How can a small protein grip a surface that is oily in one place and highly charged right beside it? This site on a DUF4347 domain-containing protein from Cystobacter posed that problem, with exposed leucine and alanine on a helix flanked by acidic loops.

The target sequence was: MLIICTRDNRVRNYPNSANTWGTVVAMNAANGPQAATQELQTLIGRLGPNEPLCLSAHGNDEEIGDEQSGGNNWGWSVNDIAGILRNSAPAGYSGPILIHACMEKVENFTARLALALEGQNVLNGVWIYGTNRDMDCSEGYPRPTKLDDNAALQSTRVGSQSTRGS

The starting minibinder, 73 residues long, was: QPLTEEERAARRRRYFREFLAPLGISYEEYARRAAELGLPNNFRMTPEKIALVRQLFAERLAAERGEPPPPFQ

The two are predicted to dock like this:
Amino acid sequence: MLIICTRDNRVRNYPNSANTWGTVVAMNAANGPQAATQELQTLIGRLGPNEPLCLSAHGNDEEIGDEQSGGNNWGWSVNDIAGILRNSAPAGYSGPILIHACMEKVENFTARLALALEGQNVLNGVWIYGTNRDMDCSEGYPRPTKLDDNAALQSTRVGSQSTRGS
Amino acid sequence: QPLTEEERAARRRRYFREFLAPLGISYEEYARRAAELGLPNNFRMTPEKIALVRQLFAERLAAERGEPPPPFQ
């Protein structure tokens, strides 16, 4: 499942590589931030137990969502995403999770996300991936079966000391 | 206008404090331990910083159980 967690049309006009994630959902752009959070939780609740998840948005090391922060814009901190996953991921969910953000790298966001989930004792053993370089919004998505082979991704395992290399 | 270095540092402290609080880790303890290890005070989450956060979390859990702190490595 690939979820487009931003109103930005540059991301919403996704390339065909997004379809390798199976279901592609662009979240309802008319929603304010609270309704967007509810929609994101609903979609995550539909994951199969091993189904790969991609959250596709703008981002940086502090938050993901819309390019601008505050007001009616969508924006989720590390702890917001950890809470959403705790509240909505299916019991025993063990699929890989990719944070795919354009403009700025998110490797530090994803490292903190893995630690936040570990601290809450949820999703133990799950691999969290994030882009380790600044990306153009038009760039394609990695294949969900090739995440460990991609030099442009950083990974951190929830509840593990070892990170996989690129 | 771009942020001053003081404003960037204050923003960084606030974000780390918020991130660490659910783990039961004070920013001041993290910063002291990071400085002792020579870890740079920036947003980067290096393997060394990840290990430090994991160690501090394990020390907090051990203290809650009345257990000795785990060895760091």

All structures and effects on binding here were a prediction model's presumably reasonable guesses, and none was measured.

At the outset, the binder's first helix reached target E62, a loop lay against target N108 and R112, and the third helix covered target L115.

## Variant 1: L23I

In the model, L23I rendered the binder far less sticky toward the target. This first-helix leucine had rested on target G119, and isoleucine touched target A116 as well. The contacts did not explain the loss, though branching near the backbone may have suited the helix poorly.

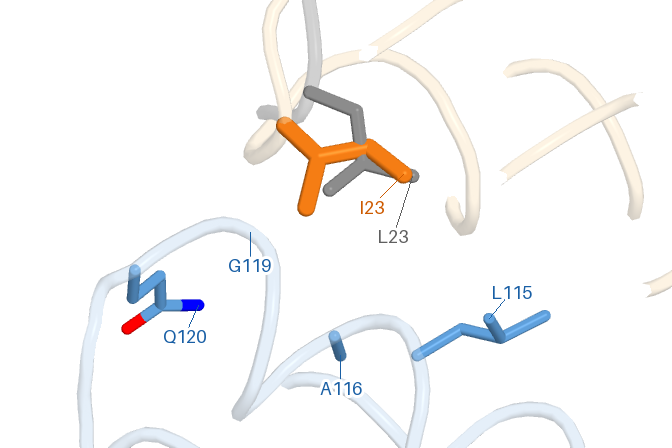
L23I, with the old side chain gray, the new one orange, and target L115, A116, G119 and Q120 blue. Dashes in these pictures mark polar contacts in a single prediction; the text follows the consensus of the predictions, so the two can differ.

## Variant 2: F57Y

F57Y made for a far worse predicted binder than the starting design. On the third helix, either ring lay against target G119, and tyrosine added a hydrogen bond to its backbone. Nothing in those contacts accounted for the drop.

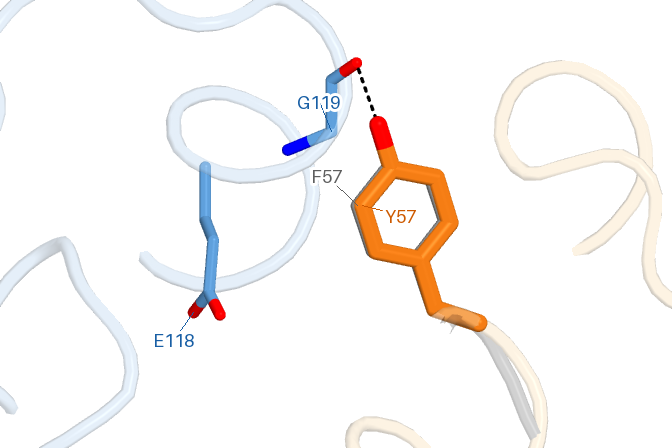
F57Y beside target E118 and G119.

## Variant 3: F16M

Carrying F16M, the binder was predicted to bind better, and it became the current lead. The first-helix phenylalanine had pressed against target R112, whereas methionine only grazed it. Perhaps a flexible chain fitted beside that arginine more comfortably than a rigid ring.

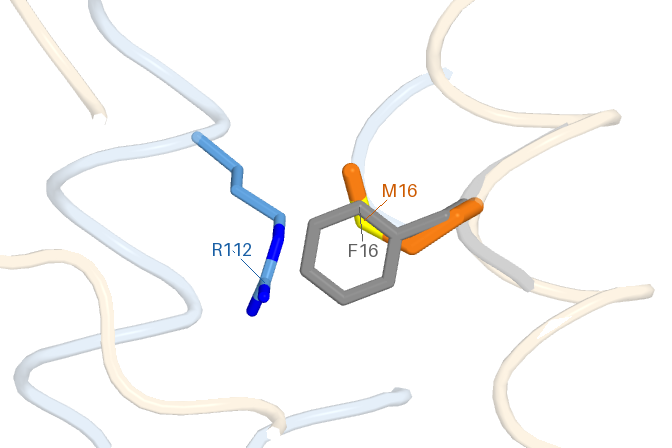
F16M beside target R112.

## Variant 4: R54Y

The binder with R54Y was a far weaker computed hit than the current lead. From the third helix, arginine had formed a salt bridge with target E118, hydrogen-bonded to target S160 and the R157 backbone, and leaned on target L115 and Q161. Tyrosine lacked the charge for that bridge, and the model could not place the variant reliably.

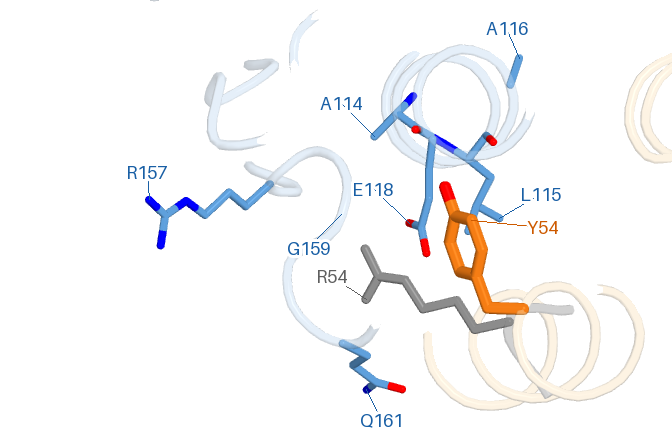
R54Y laid onto the earlier pose, near target L115, E118, R157 and Q161.

## Variant 5: R54H

Predicted binding after R54H was far weaker, again with an uncertain pose. Histidine, shorter and mostly neutral, probably could not replace arginine's links to target E118 and R157.

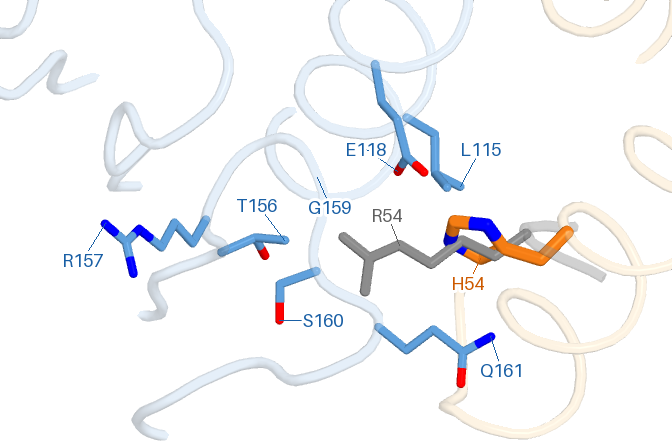
R54H near target L115, E118, R157 and S160.

## Variant 6: Y15V, L39Y, N41G, R44E

Together, Y15V, L39Y, N41G and R44E rendered the modelled binder stickier, and all four entered the current lead. On the first helix, valine kept tyrosine's contact with target E62 but gave up target R112 and a hydrogen bond to the target's D61 backbone. Binder loop positions 39 and 41 had no lasting contact before or after.

Binder R44 had merely brushed target N108. Glutamate hydrogen-bonded to it and formed a salt bridge with target K105, despite sitting near the like charges of target D61 and E107. That pairing may have helped, but no single substitution could be credited.

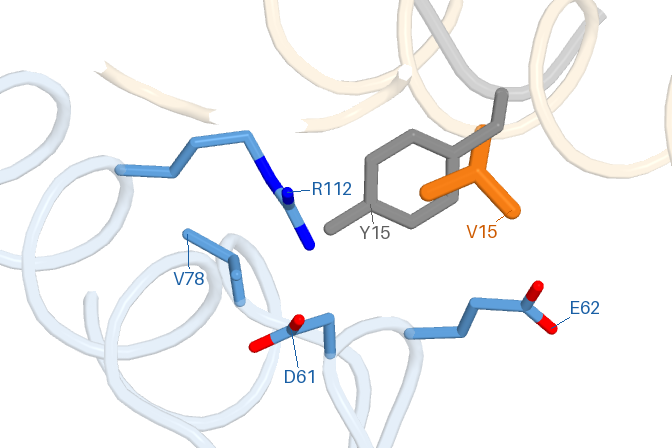
Y15V with target D61, E62, V78 and R112.

## Variant 7: E5P

E5P made for a better predicted binder and was carried forward. Neither residue held on to the target, but binder R12 gained a salt bridge with target E62. Proline may have steadied the start of the first helix, or removing a negative charge may have eased the approach to the acidic loop.

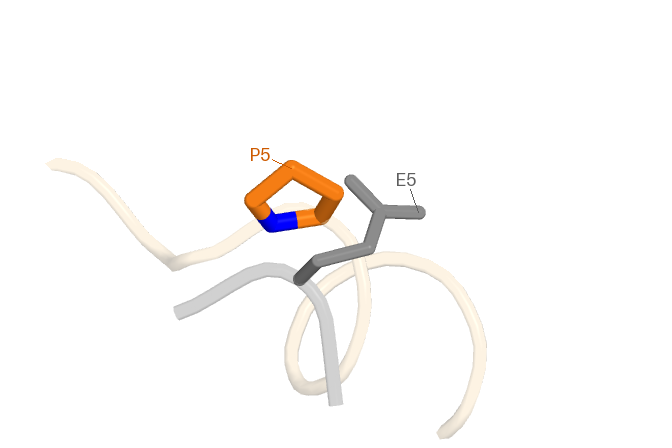
E5P, with no target residue close enough to draw.

## Variant 8: V15R, F43G, E44R, F57R

Carrying V15R, F43G, E44R and F57R, the binder was expected to bind far worse than the current lead. The arginines at 15 and 57 still touched target E62 and G119, respectively, while position 44 traded its links to target K105 and N108 for a salt bridge with target E107. Glycine removed the loop's ring from target D61, E62 and R112, leaving a backbone hydrogen bond to the last. Losing that packing was plausibly costly, although it was not tested alone.

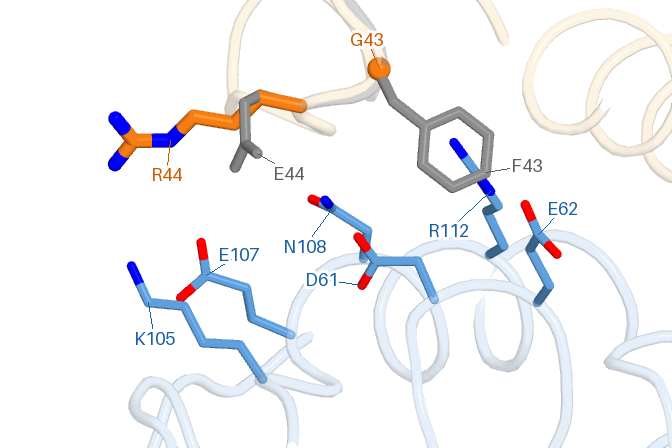
F43G and E44R among target D61, E62, K105, E107, N108 and R112.

## Variant 9: R12K, V15H, E44Q, R54T

The binder with R12K, V15H, E44Q and R54T was a far weaker predicted hit. The substitutions altered the partners in salt bridges to target E62, K105 and E118, along with the valine beside target E62. No trustworthy pose emerged, so the blame could not be divided.

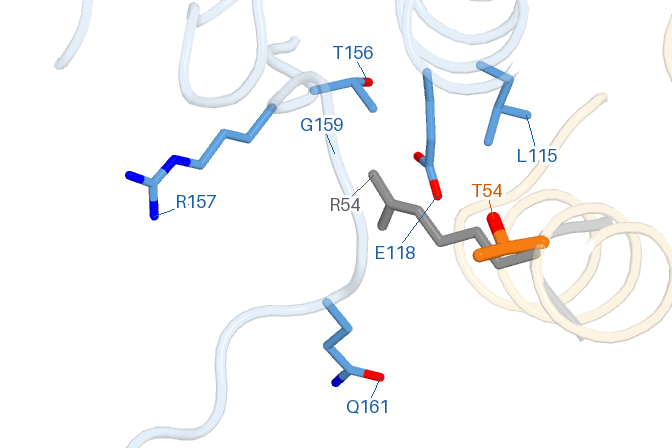
R54T laid onto the earlier pose, near target L115, E118 and R157.

## Variant 10: M16Y

Computed binding after M16Y was weaker. Tyrosine restored firm contact with target R112 and hydrogen-bonded to target N108. Elsewhere, binder R14 replaced R12 in pairing with target E62, and binder F19 and F43 each lost some packing. Methionine had now outdone two aromatic residues here, suggesting that a ring disturbed its neighbours.

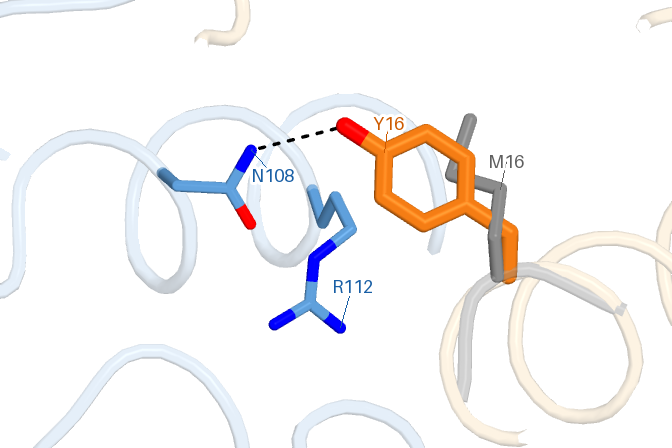
M16Y beside target N108 and R112.

## Variant 11: R54I

R54I left the modelled binder far less sticky, with no dependable placement. Isoleucine offered hydrocarbon for target L115 but nothing to bond with target E118 or the R157 backbone. Apparently grease alone could not do arginine's job.

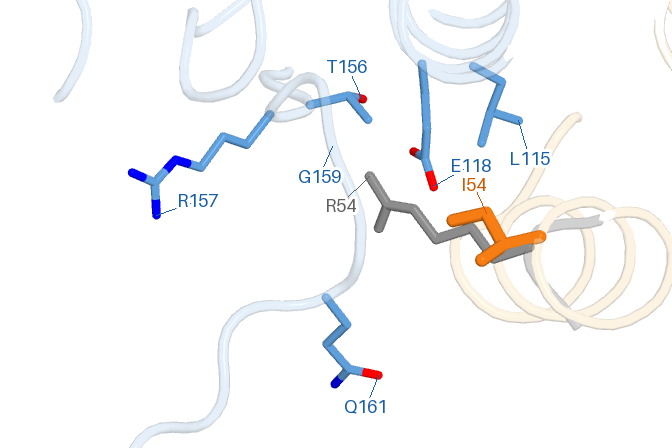
R54I laid onto the earlier pose, near target L115, E118 and R157.

## Variant 12: F19M

F19M made for a far worse binder in the prediction. The first-helix ring had spanned target R112, L115 and A116, and methionine reached only the first two. The same swap had helped at binder position 16, but this spot seemed to need a broad, flat surface.

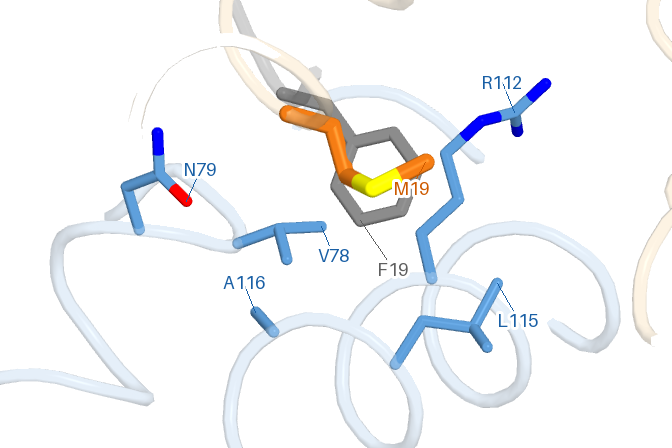
F19M with target V78, N79, R112, L115 and A116.

## Variant 13: R11L, E18Q, L23M, R54L

Carrying R11L, E18Q, L23M and R54L, the binder was predicted to bind far worse, and its pose was unresolved. The leucines removed charges that had paired with target E62, E63 and E118, a likely cost. Binder E18 had made a backbone hydrogen bond to target N79, and binder L23 had only skimmed the surface, but their share could not be separated.

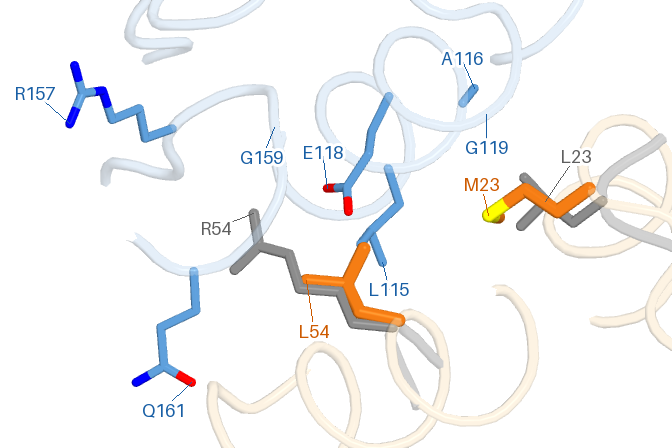
R54L and L23M laid onto the earlier pose, near target L115, E118, G119 and R157.

## Variant 14: P2A

The binder with P2A was a comparable computed hit, and the current lead stayed. Near the binder's amino terminus, neither proline nor alanine made sustained contact with the target.

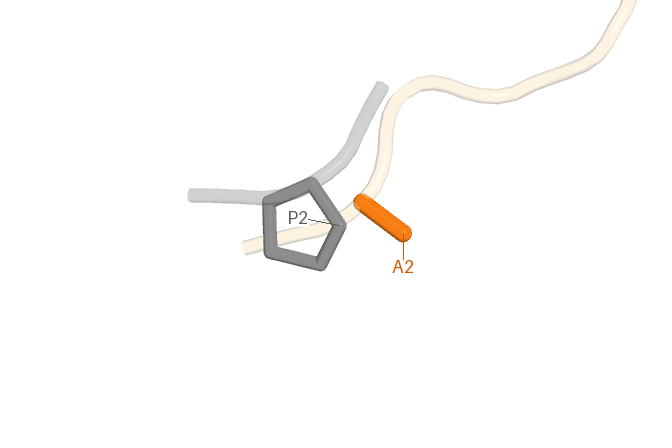
P2A, with no target residue near enough to show.

## Variant 15: R8Q

Predicted binding after R8Q was weaker. This first-helix arginine had formed salt bridges with target E62 and E104, whereas neutral glutamine found no regular partner. Binder R12 also lost its bridge to target E62, so the charge at position 8 probably helped seat this end of the helix.

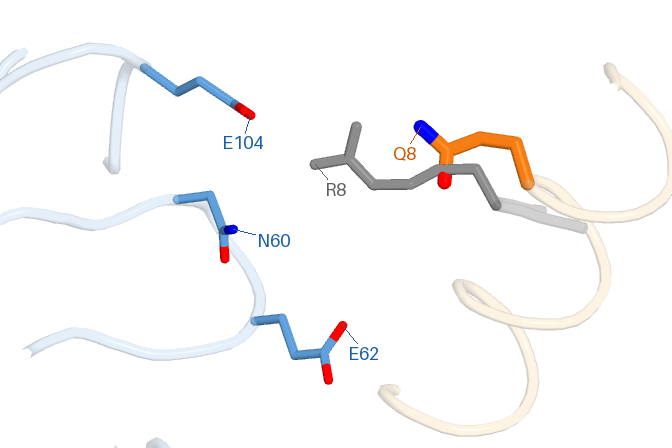
R8Q near target N60, E62 and E104.

## Variant 16: F57Y

Made now on the current lead, F57Y rendered the modelled binder about as sticky as before, and it was not kept. Tyrosine again lay on target G119 and hydrogen-bonded to its backbone. Its earlier heavy penalty therefore seemed to depend on the rest of the design.

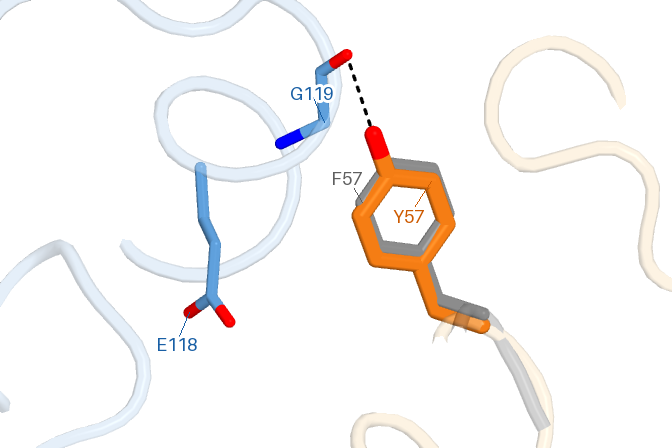
F57Y next to target E118 and G119.

## Variant 17: V15D

V15D made for a far worse predicted binder. Valine had rested on target E62, but with aspartate the pose shifted and position 15 made a backbone hydrogen bond to target N79. Binder E18 lost its own bond there, and binder R11 lost its bridge to target E62. Repulsion from the acidic loop was a likely cause.

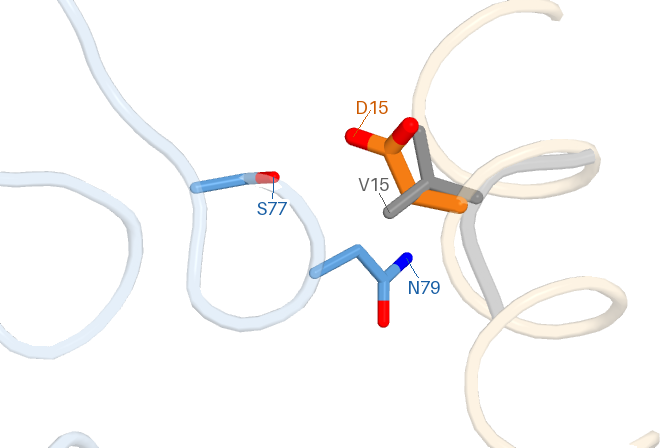
V15D near target S77 and N79, with the old binder laid onto the new pose.

## Variant 18: R8Q, R11K, F19Y, L23A

Carrying R8Q, R11K, F19Y and L23A, the binder was expected to bind far worse, and the model settled on no credible arrangement. Two arginines facing target E62 were replaced, the ring on target L115 gained a hydroxyl, and a lightly engaged leucine shrank. Only R8Q had been tested alone, and it had hurt less than this combination.

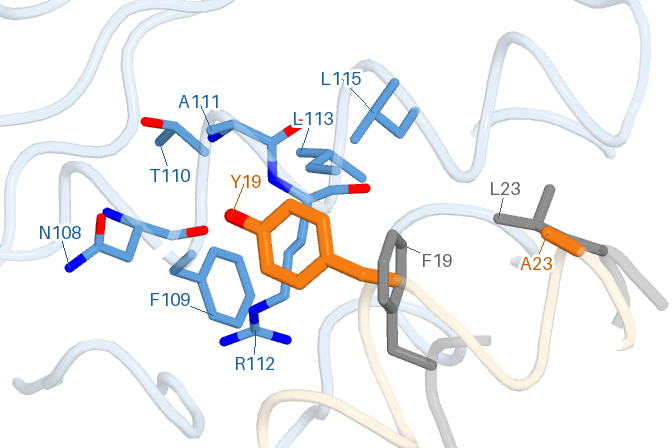
F19Y and L23A laid onto the earlier pose, near target N108, A111, R112 and L115.

The best design overall was variant 7, which combined E5P, Y15V, F16M, L39Y, N41G and R44E. It was predicted to bind far better than the start, with a confidently modelled interface.

Its sequence was: QPLTPEERAARRRRVMREFLAPLGISYEEYARRAAELGYPGNFEMTPEKIALVRQLFAERLAAERGEPPPPFQ

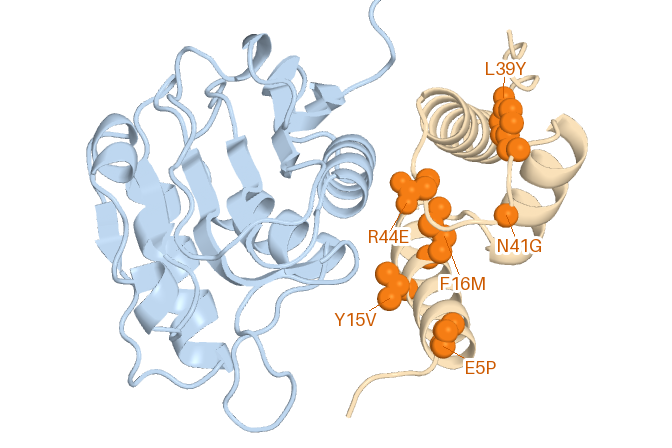
The final complex, with the target pale blue, the binder pale orange, and side chains differing from the start as orange spheres.

So what did this target want? The predictions favored arginines at binder positions 8, 11 and 12, around the acidic patch at target E62. They favored a hydrophobic core of binder F19, M45, I50 and V53 over the target helix bearing L115, bordered by binder F43 and F57. Most consistently, they favored binder R54, whose long chain and charged tip joined target L115, E118 and R157. Flexible methionine suited binder position 16, while binder V15 and E44 were favored as part of a group.

The predictions argued against an acid at binder position 15, aromatic rings at 16, isoleucine at 23, and losing the ring at 19 or the arginine at 54. An extra hydrogen bond was not enough by itself to improve predicted binding.